# Mutating a minibinder against a DUF2691 family protein

The target is a DUF2691 family protein from Bacillota.

Target sequence: MKGCIIKNDEISIKDICNIIGDVDNYNWLITNIECYPSDEEIVKILDNEYCWIEGRSLLDLLAKEEFQWIWGVFSAFPKEIRLEEVLKYDYPYADGYKGFWENPIALQHPLAVSEIVVWDGSLILVISKKSEVVNALIENNTFAQDLEKYNME

Starting binder sequence: MSEEELRARKKEARAMIFVVYNIAEAAQARGSVTDDELAEMKSRSAATLPFAEGIVGKEAVRDAREVFERVKNSRDANDWFELMNSMLAALRQ

Here is the predicted structure of the unmutated complex.
Amino acid sequence: MKGCIIKNDEISIKDICNIIGDVDNYNWLITNIECYPSDEEIVKILDNEYCWIEGRSLLDLLAKEEFQWIWGVFSAFPKEIRLEEVLKYDYPYADGYKGFWENPIALQHPLAVSEIVVWDGSLILVISKKSEVVNALIENNTFAQDLEKYNME
Amino acid sequence: MSEEELRARKKEARAMIFVVYNIAEAAQARGSVTDDELAEMKSRSAATLPFAEGIVGKEAVRDAREVFERVKNSRDANDWFELMNSMLAALRQ
């Protein structure tokens, strides 16, 4: 389990998806959503308690409009995992979740491989079972910090 | 105020902020701010500041109020983005 933290104004969700490079290999659950798109189709997709979306469709959505996120947890699942199994667990959330700041770090959803978190429109966290996901972000962004090291300071 | 009530009020304030943000984005894409857009952004911003102050206090919104007084008649969309971003920063306090 590895994680990193980046200031929201230094990177976008779209940039993160491009850097990690395998977004379209997963299905994504998006929860605890607060964002402000102008596009009405995007509003309909995201103005729900949760959004279950294929990685390709998520990439297309983020390419269509760049908009502000205040809260959100993007949880990645191998494509063989069905929505019915995902929904047996509590929705991951960012607003009020203290576990991000506690070591050892963990994913909130038991079946998730990775989580991308938008925290109060100010921070982005990436937590993954795949260390190469986090390492790619750290290697490509001088502003990215190891999350467990951040939590010790 | 409870943590839950505080979150709800901050979300309401952010929704008010992003109405103005979206007006400014449309104006920027068009390359001009119309008289109606300027009046709307000014009116909505003037209503949002006391609402935000009621959540986070006078000192927290002081910088945003100063930005508003400087930009309230501006036809530059970037000035309105600056104002909206200053209000968002105030709400994080």
């Amino acid at each position: 389990m590895k994680g990193c933290i980046i200031k929201n104004d230094e990177i976008s969700i779209k940039d993160i998806c491009n850097i990690i490079g395998d977004v379209d290999n997963y299905n994504w659950l998006i929860t605890n959503i607060e964002c402000y798109p102008s596009d009405e189709e995007i509003v309909k997709i995201l103005d729900n308690e949760y959004c279950w979306i294929e990685g390709r469709s998520l990439l297309d959505l983020l390419a269509k409009e760049e908009f502000q996120w205040i809260w959100g947890v993007f949880s990645a699942f191998p494509k063989e995992i069905r929505l019915e199994e995902v929904l047996k667990y509590d929705y991951p959330y960012a607003d009020g979740y203290k576990g991000f700041w506690e070591n050892p770090i963990a994913l909130q959803h038991p079946l998730a491989v990775s989580e991308i978190v938008v925290w109060d429109g100010s921070l982005i966290l990436v937590i993954s079972k795949k260390s190469e996901v986090v390492n790619a972000l750290i290697e490509n962004n001088t502003f990215a910090q190891d999350l467990e090291k951040y939590n010790m300071e | 105020m409870s943590e839950e009530e505080l979150r709800a009020r901050k979300k309401e304030a952010r929704a008010m902020i992003f109405v103005v943000y979206n007006i400014a984005e449309a104006a920027q894409a068009r390359g001009s701010v119309t008289d109606d857009e300027l009046a709307e952004m000014k009116s909505r911003s003037a209503a949002t500041l006391p609402f935000a102050e009621g959540i986070v206090g006078k000192e927290a919104v002081r910088d945003a109020r100063e930005v508003f007084e400087r930009v309230k008649n501006s036809r530059d969309a970037n000035d309105w983005f600056e104002l909206m971003n200053s209000m968002l920063a105030a709400l994080r306090q």

All structures and binding outcomes here come from computed predictions, not from measurements.

## Trial 1: R7T and R92K

If R7T and R92K are introduced into the binder, predicted binding weakens. In the starting design, our initial template, R7 on helix 1 forms a salt bridge with target D95, which the short, neutral threonine only grazes. On helix 4, R92 rests against target D120 and S122, whereas lysine hydrogen-bonds to the D120 backbone. Either mutation could contribute to the loss.

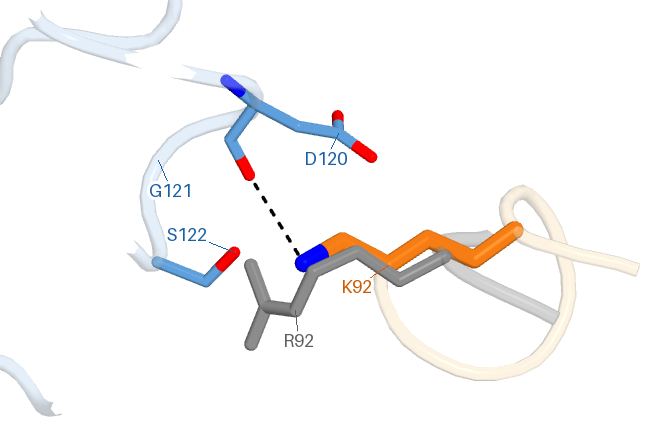
R92K beside target D120, G121 and S122, with the old side chain gray, the new one orange and target residues blue. In every panel, a dashed line is a polar contact in that particular model; the discussion ignores those that don't recur across predictions.

## Trial 2: R7K and F18H

Applied to the template, R7K and F18H are predicted to be detrimental to binding. Lysine preserves the salt bridge to target D95. Binder F18, on helix 1, lies against target Y36, Q68 and I70, and histidine loses the I70 contact. The smaller, more polar ring is therefore the likelier cause.

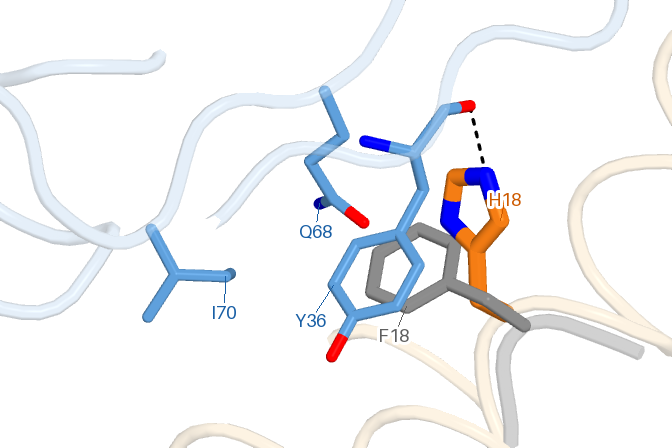
F18H with target Y36, Q68 and I70.

## Trial 3: A15Q and F18L

Were the binder to take on A15Q and F18L, the predicted result would be a large loss of binding. The variant cannot be placed reliably on the target, so its contacts are unknown. Glutamine may crowd target Y36, which A15 only brushes, and leucine lacks the broad aromatic face of F18.

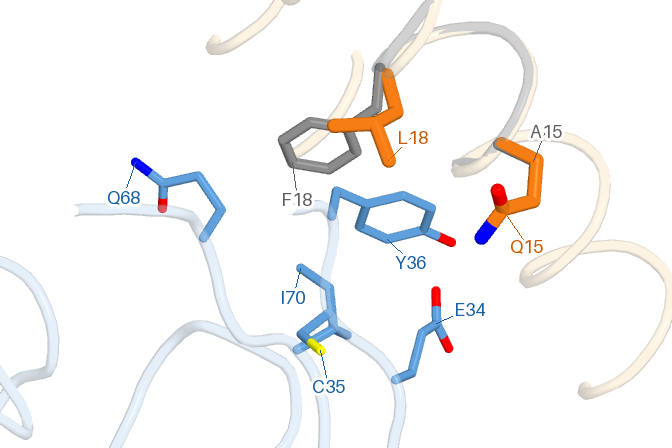
F18L and A15Q laid onto the template's pose, near target E34, Y36, Q68 and I70.

## Trial 4: K11E and R92K

Carrying K11E and R92K, the binder is expected to interact far more weakly than the template does. No dependable binding mode emerges. Binder K11 sits against target E34, so glutamate would bring like charges together. Since a variant with R92K still docks in trial 1, suspicion falls mainly on this charge reversal.

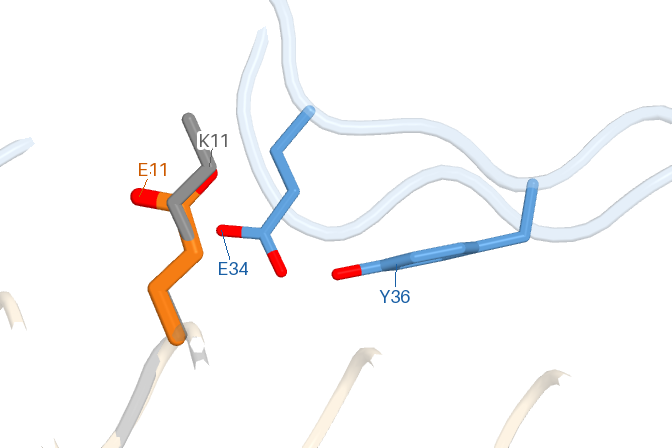
K11E laid onto the template's pose, near target E34 and Y36.

## Trial 5: R7A and F18Y

If R7A and F18Y are introduced, predicted binding falls sharply. The binder's position becomes uncertain. Alanine cannot form the salt bridge to target D95, and tyrosine adds a hydroxyl that may fit poorly among target Y36, Q68 and I70.

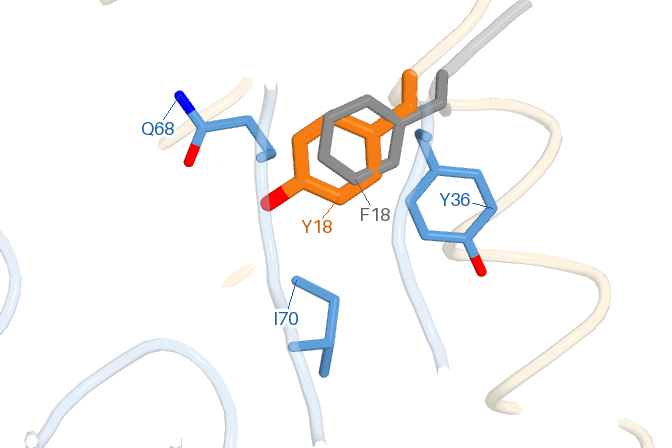
F18Y with target Y36, Q68 and I70.

## Trial 6: F18L and R92F

Together, F18L and R92F are predicted to be highly detrimental. The complex has no trustworthy arrangement. The binder gives up its aromatic ring at 18 and presents a nonpolar one to target D120 and S122, which probably suit a positive, hydrogen-bonding side chain better.

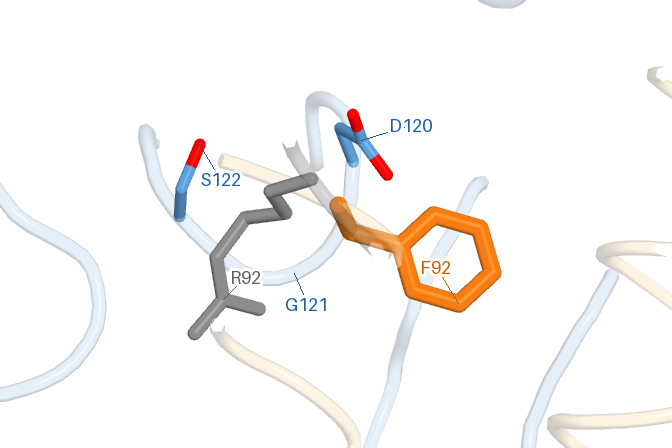
R92F laid onto the template's pose, near target D120, G121 and S122.

## Trial 7: R14K and R92L

Were the binder to take on R14K and R92L, much of its predicted binding would be lost. The variant does not dock convincingly. Binder R14, on helix 1, forms a salt bridge with target E34 while lying against Y36 and I70. Lysine keeps the charge but lacks the flat guanidinium group that may help arginine do both jobs. Leucine at 92 also removes a positive charge near target D120.

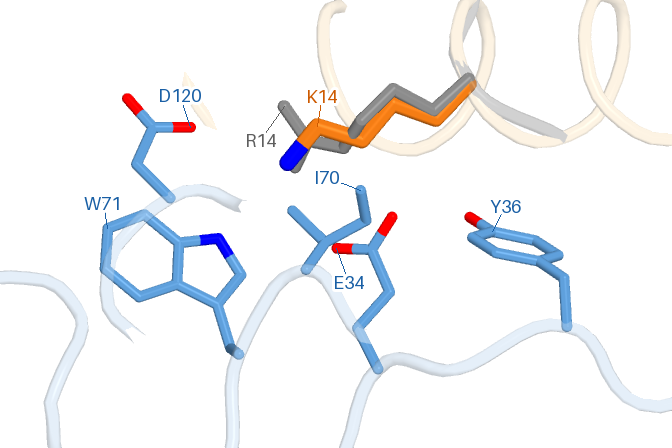
R14K laid onto the template's pose, near target E34, Y36, I70, W71 and D120.

## Trial 8: Y21W and M87Q

Carrying Y21W and M87Q, the binder forms a stronger predicted interaction than the template does. On helix 1, Y21 only skims target Q68, while the larger tryptophan settles against it. Position 87, on helix 4, has no lasting target contact before or after. Binder R92 also gains a hydrogen bond to the target G121 backbone. The new contacts may explain the gain, though neither mutation is tested alone. This variant becomes the template.

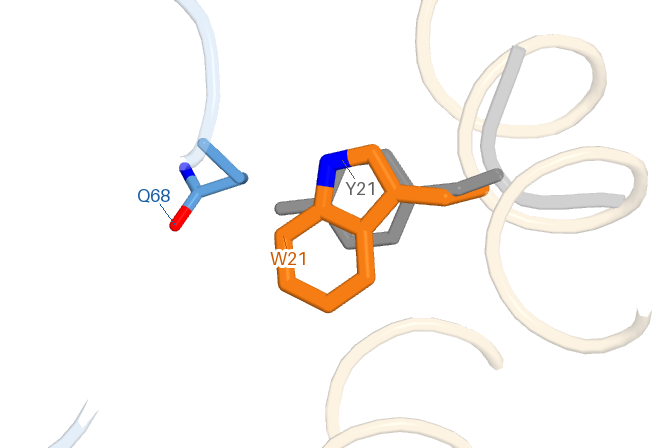
Y21W with target Q68.

## Trial 9: R14K and R92N

If R14K and R92N are introduced, predicted binding weakens greatly. The modelled placement is unreliable. In this template, R14 pairs with target E34 and touches I70, while R92 hydrogen-bonds to the backbone of target D120 and G121. Asparagine is neutral and probably too short to do the same, and lysine may again be a poor substitute at 14.

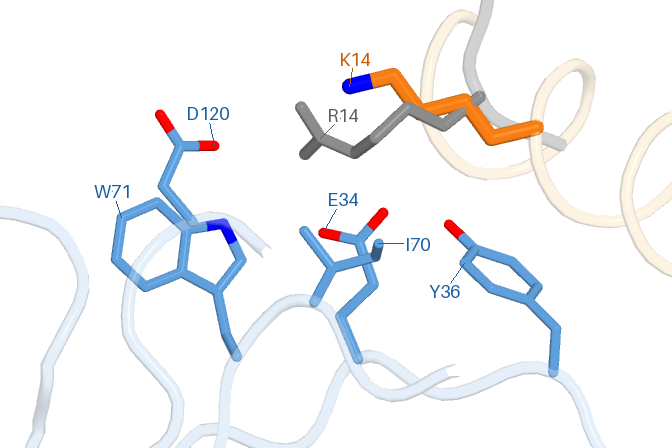
R14K with target E34, Y36, I70, W71 and D120.

## Trial 10: E25K and A77P

Applied to this template, E25K and A77P are predicted to be beneficial. Binder E25, on helix 1, has no persistent target contact. Lysine there reaches an acidic target loop, forming a salt bridge with E65 and a hydrogen bond to the E66 backbone. Position 77, on helix 4, stays out of contact, so the charge reversal is the more apparent explanation, although proline could affect the fold. Both mutations join the template.

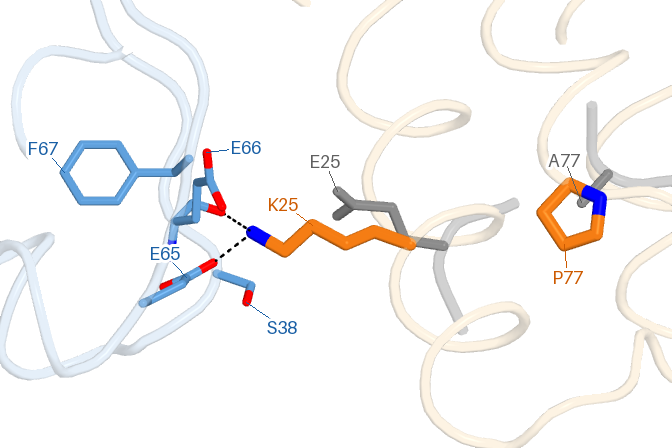
E25K and A77P, shown with target S38, E65, E66 and F67.

## Trial 11: W21Y and N22S

Were the binder to take on W21Y and N22S, predicted binding would stay about the same. Tyrosine now rests against target Q68 as tryptophan does, suggesting that the larger ring is dispensable. Serine loses the faint contacts of N22 with target Y36, P37 and S38, while binder L88 moves against target I70. The template is unchanged.

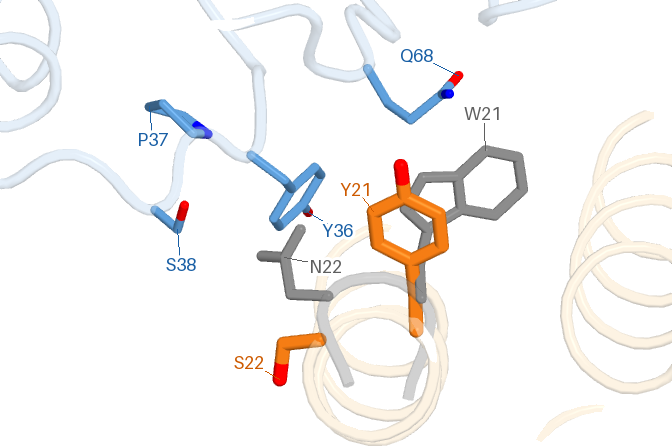
W21Y and N22S with target Y36, P37, S38 and Q68.

## Trial 12: K25R and L88I

Carrying K25R and L88I, the binder has a far weaker predicted interaction than the template. Arginine keeps the links to target E65 and E66 and adds a hydrogen bond to S38, and binder R14 gains contact with target Y36. Isoleucine at 88, on helix 4, loses only a marginal touch on target I70. These contacts do not explain so large a drop.

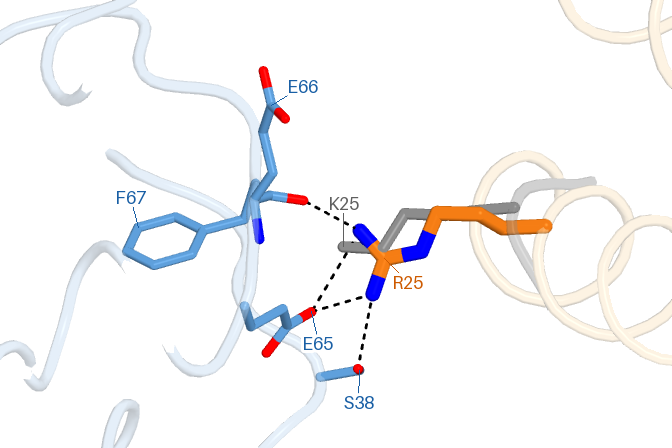
K25R with target S38, E65, E66 and F67.

## Trial 13: R7K and R14K

If R7K and R14K are introduced, predicted binding drops steeply. No well-defined complex results, although both charges are conserved. Lysine at 7 keeps the salt bridge to target D95 in trial 2, whereas each variant with R14K has fared very badly. This suggests that the site by target E34 and I70 needs arginine's shape as well as its charge.

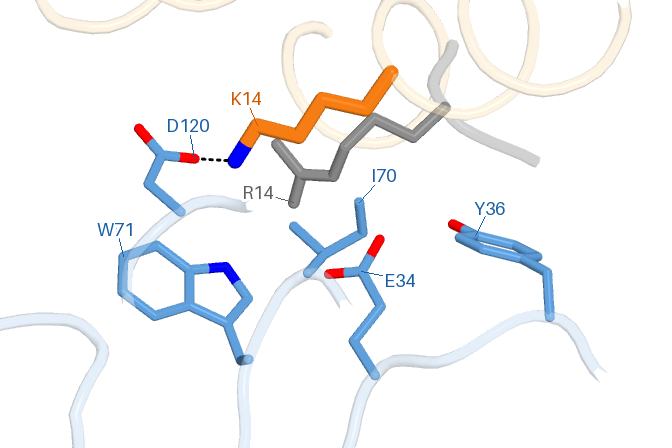
R14K with target E34, Y36, I70, W71 and D120.

## Trial 14: W21D and N22H

Together, W21D and N22H are predicted to benefit binding. Aspartate gives up tryptophan's contact with target Q68. Next along helix 1, histidine turns the faint contacts of N22 into a hydrogen bond to the target Y36 backbone and close packing with Y36 and S38. A ring that can both pack and hydrogen-bond plausibly outweighs the contact lost at 21. This variant becomes the template.

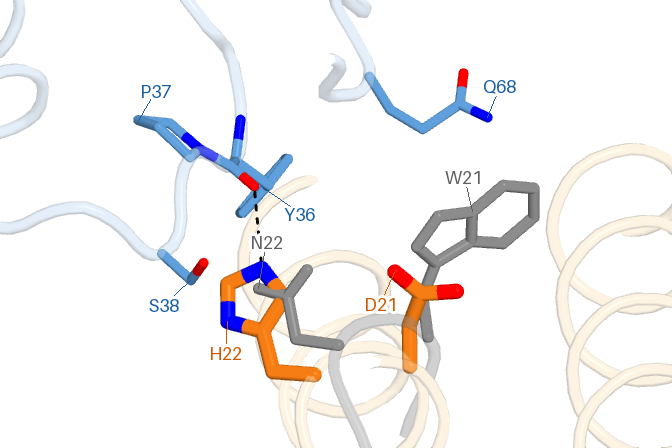
N22H and W21D with target Y36, P37, S38 and Q68.

## Trial 15: R14E and A15V

Were the binder to take on R14E and A15V, the predicted result would be a severe loss of binding. Its placement can no longer be trusted. Glutamate at 14 would repel target E34 where arginine forms a salt bridge, and the branched valine may be awkward within the helix beside target Y36.

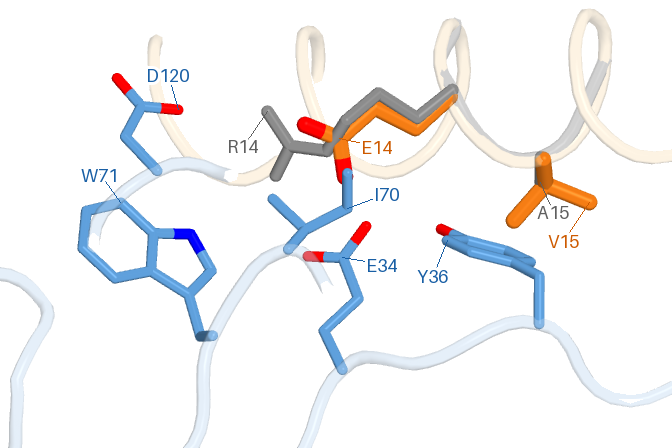
R14E and A15V laid onto the template's pose, near target E34, Y36, I70, W71 and D120.

## Trial 16: A15S and F18R

Carrying A15S and F18R, the binder is expected to bind far less well than the template. The variant finds no settled position. Serine is a modest change near target Y36, but arginine puts a flexible, charged side chain where F18 covers target Y36, Q68 and I70, making it the likelier cause.

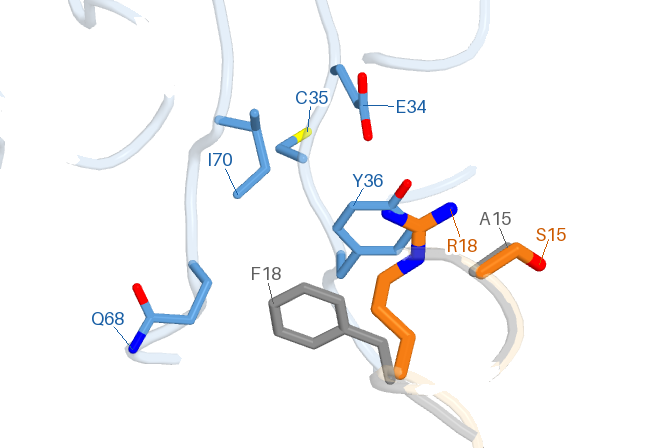
F18R and A15S laid onto the template's pose, near target E34, Y36, Q68 and I70.

## Trial 17: V19K and H22N

If V19K and H22N are introduced, predicted binding weakens. Position 19, on helix 1, makes no steady target contact with either side chain. Asparagine at 22 loses the backbone hydrogen bond and the S38 contact, and only brushes target Y36. This supports a role for histidine in trial 14, though V19K may also contribute here.

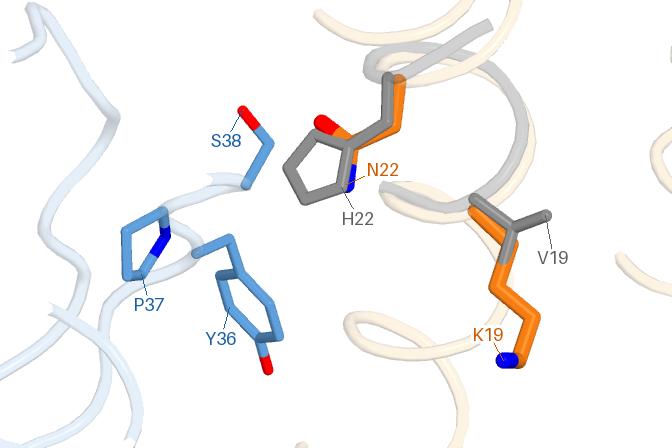
H22N and V19K with target Y36, P37 and S38.

## The resulting design

The best design is the template from trial 14, carrying Y21D, N22H, E25K, A77P and M87Q. Its interface is modelled with confidence, and its predicted binding is far better than that of the starting design.

Final binder sequence: MSEEELRARKKEARAMIFVVDHIAKAAQARGSVTDDELAEMKSRSAATLPFAEGIVGKEAVRDAREVFERVKNSRDPNDWFELMNSQLAALRQ

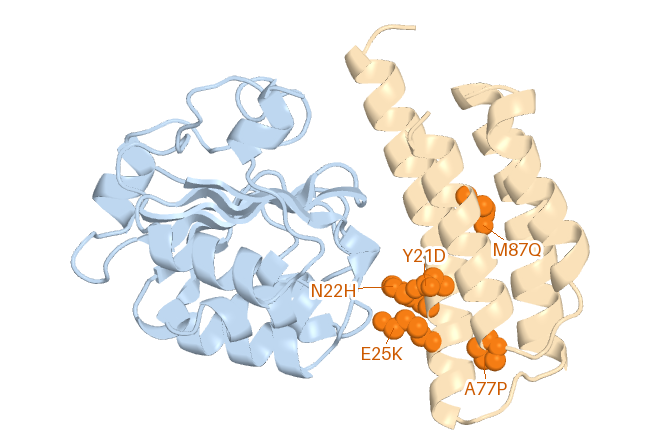
The final complex, with the target pale blue, the binder pale orange and side chains that differ from the start as orange spheres.

## What this target wants from a binder

The predictions favor a helix with positive side chains flanking an aromatic center. On binder helix 1, R7 pairs with target D95, K11 sits by E34, R14 bridges to E34 and touches I70, and K25 engages E65 and the E66 backbone. Between them, F18 covers target Y36, Q68 and I70, and H22 contacts Y36 and S38 while hydrogen-bonding to the Y36 backbone. From helix 4, R92 bonds to the backbone of target D120 and G121. Binder position 21 appears tolerant and need not be aromatic.

The predictions argue against acidic residues facing target E34, against replacing binder R14, F18 or R92, and against short, neutral residues at 7. Keeping A15 and L88 is also prudent. Because mutations come in pairs, these preferences are inferences, but they suggest that conserving charge or aromaticity alone is not enough: side-chain shape matters too.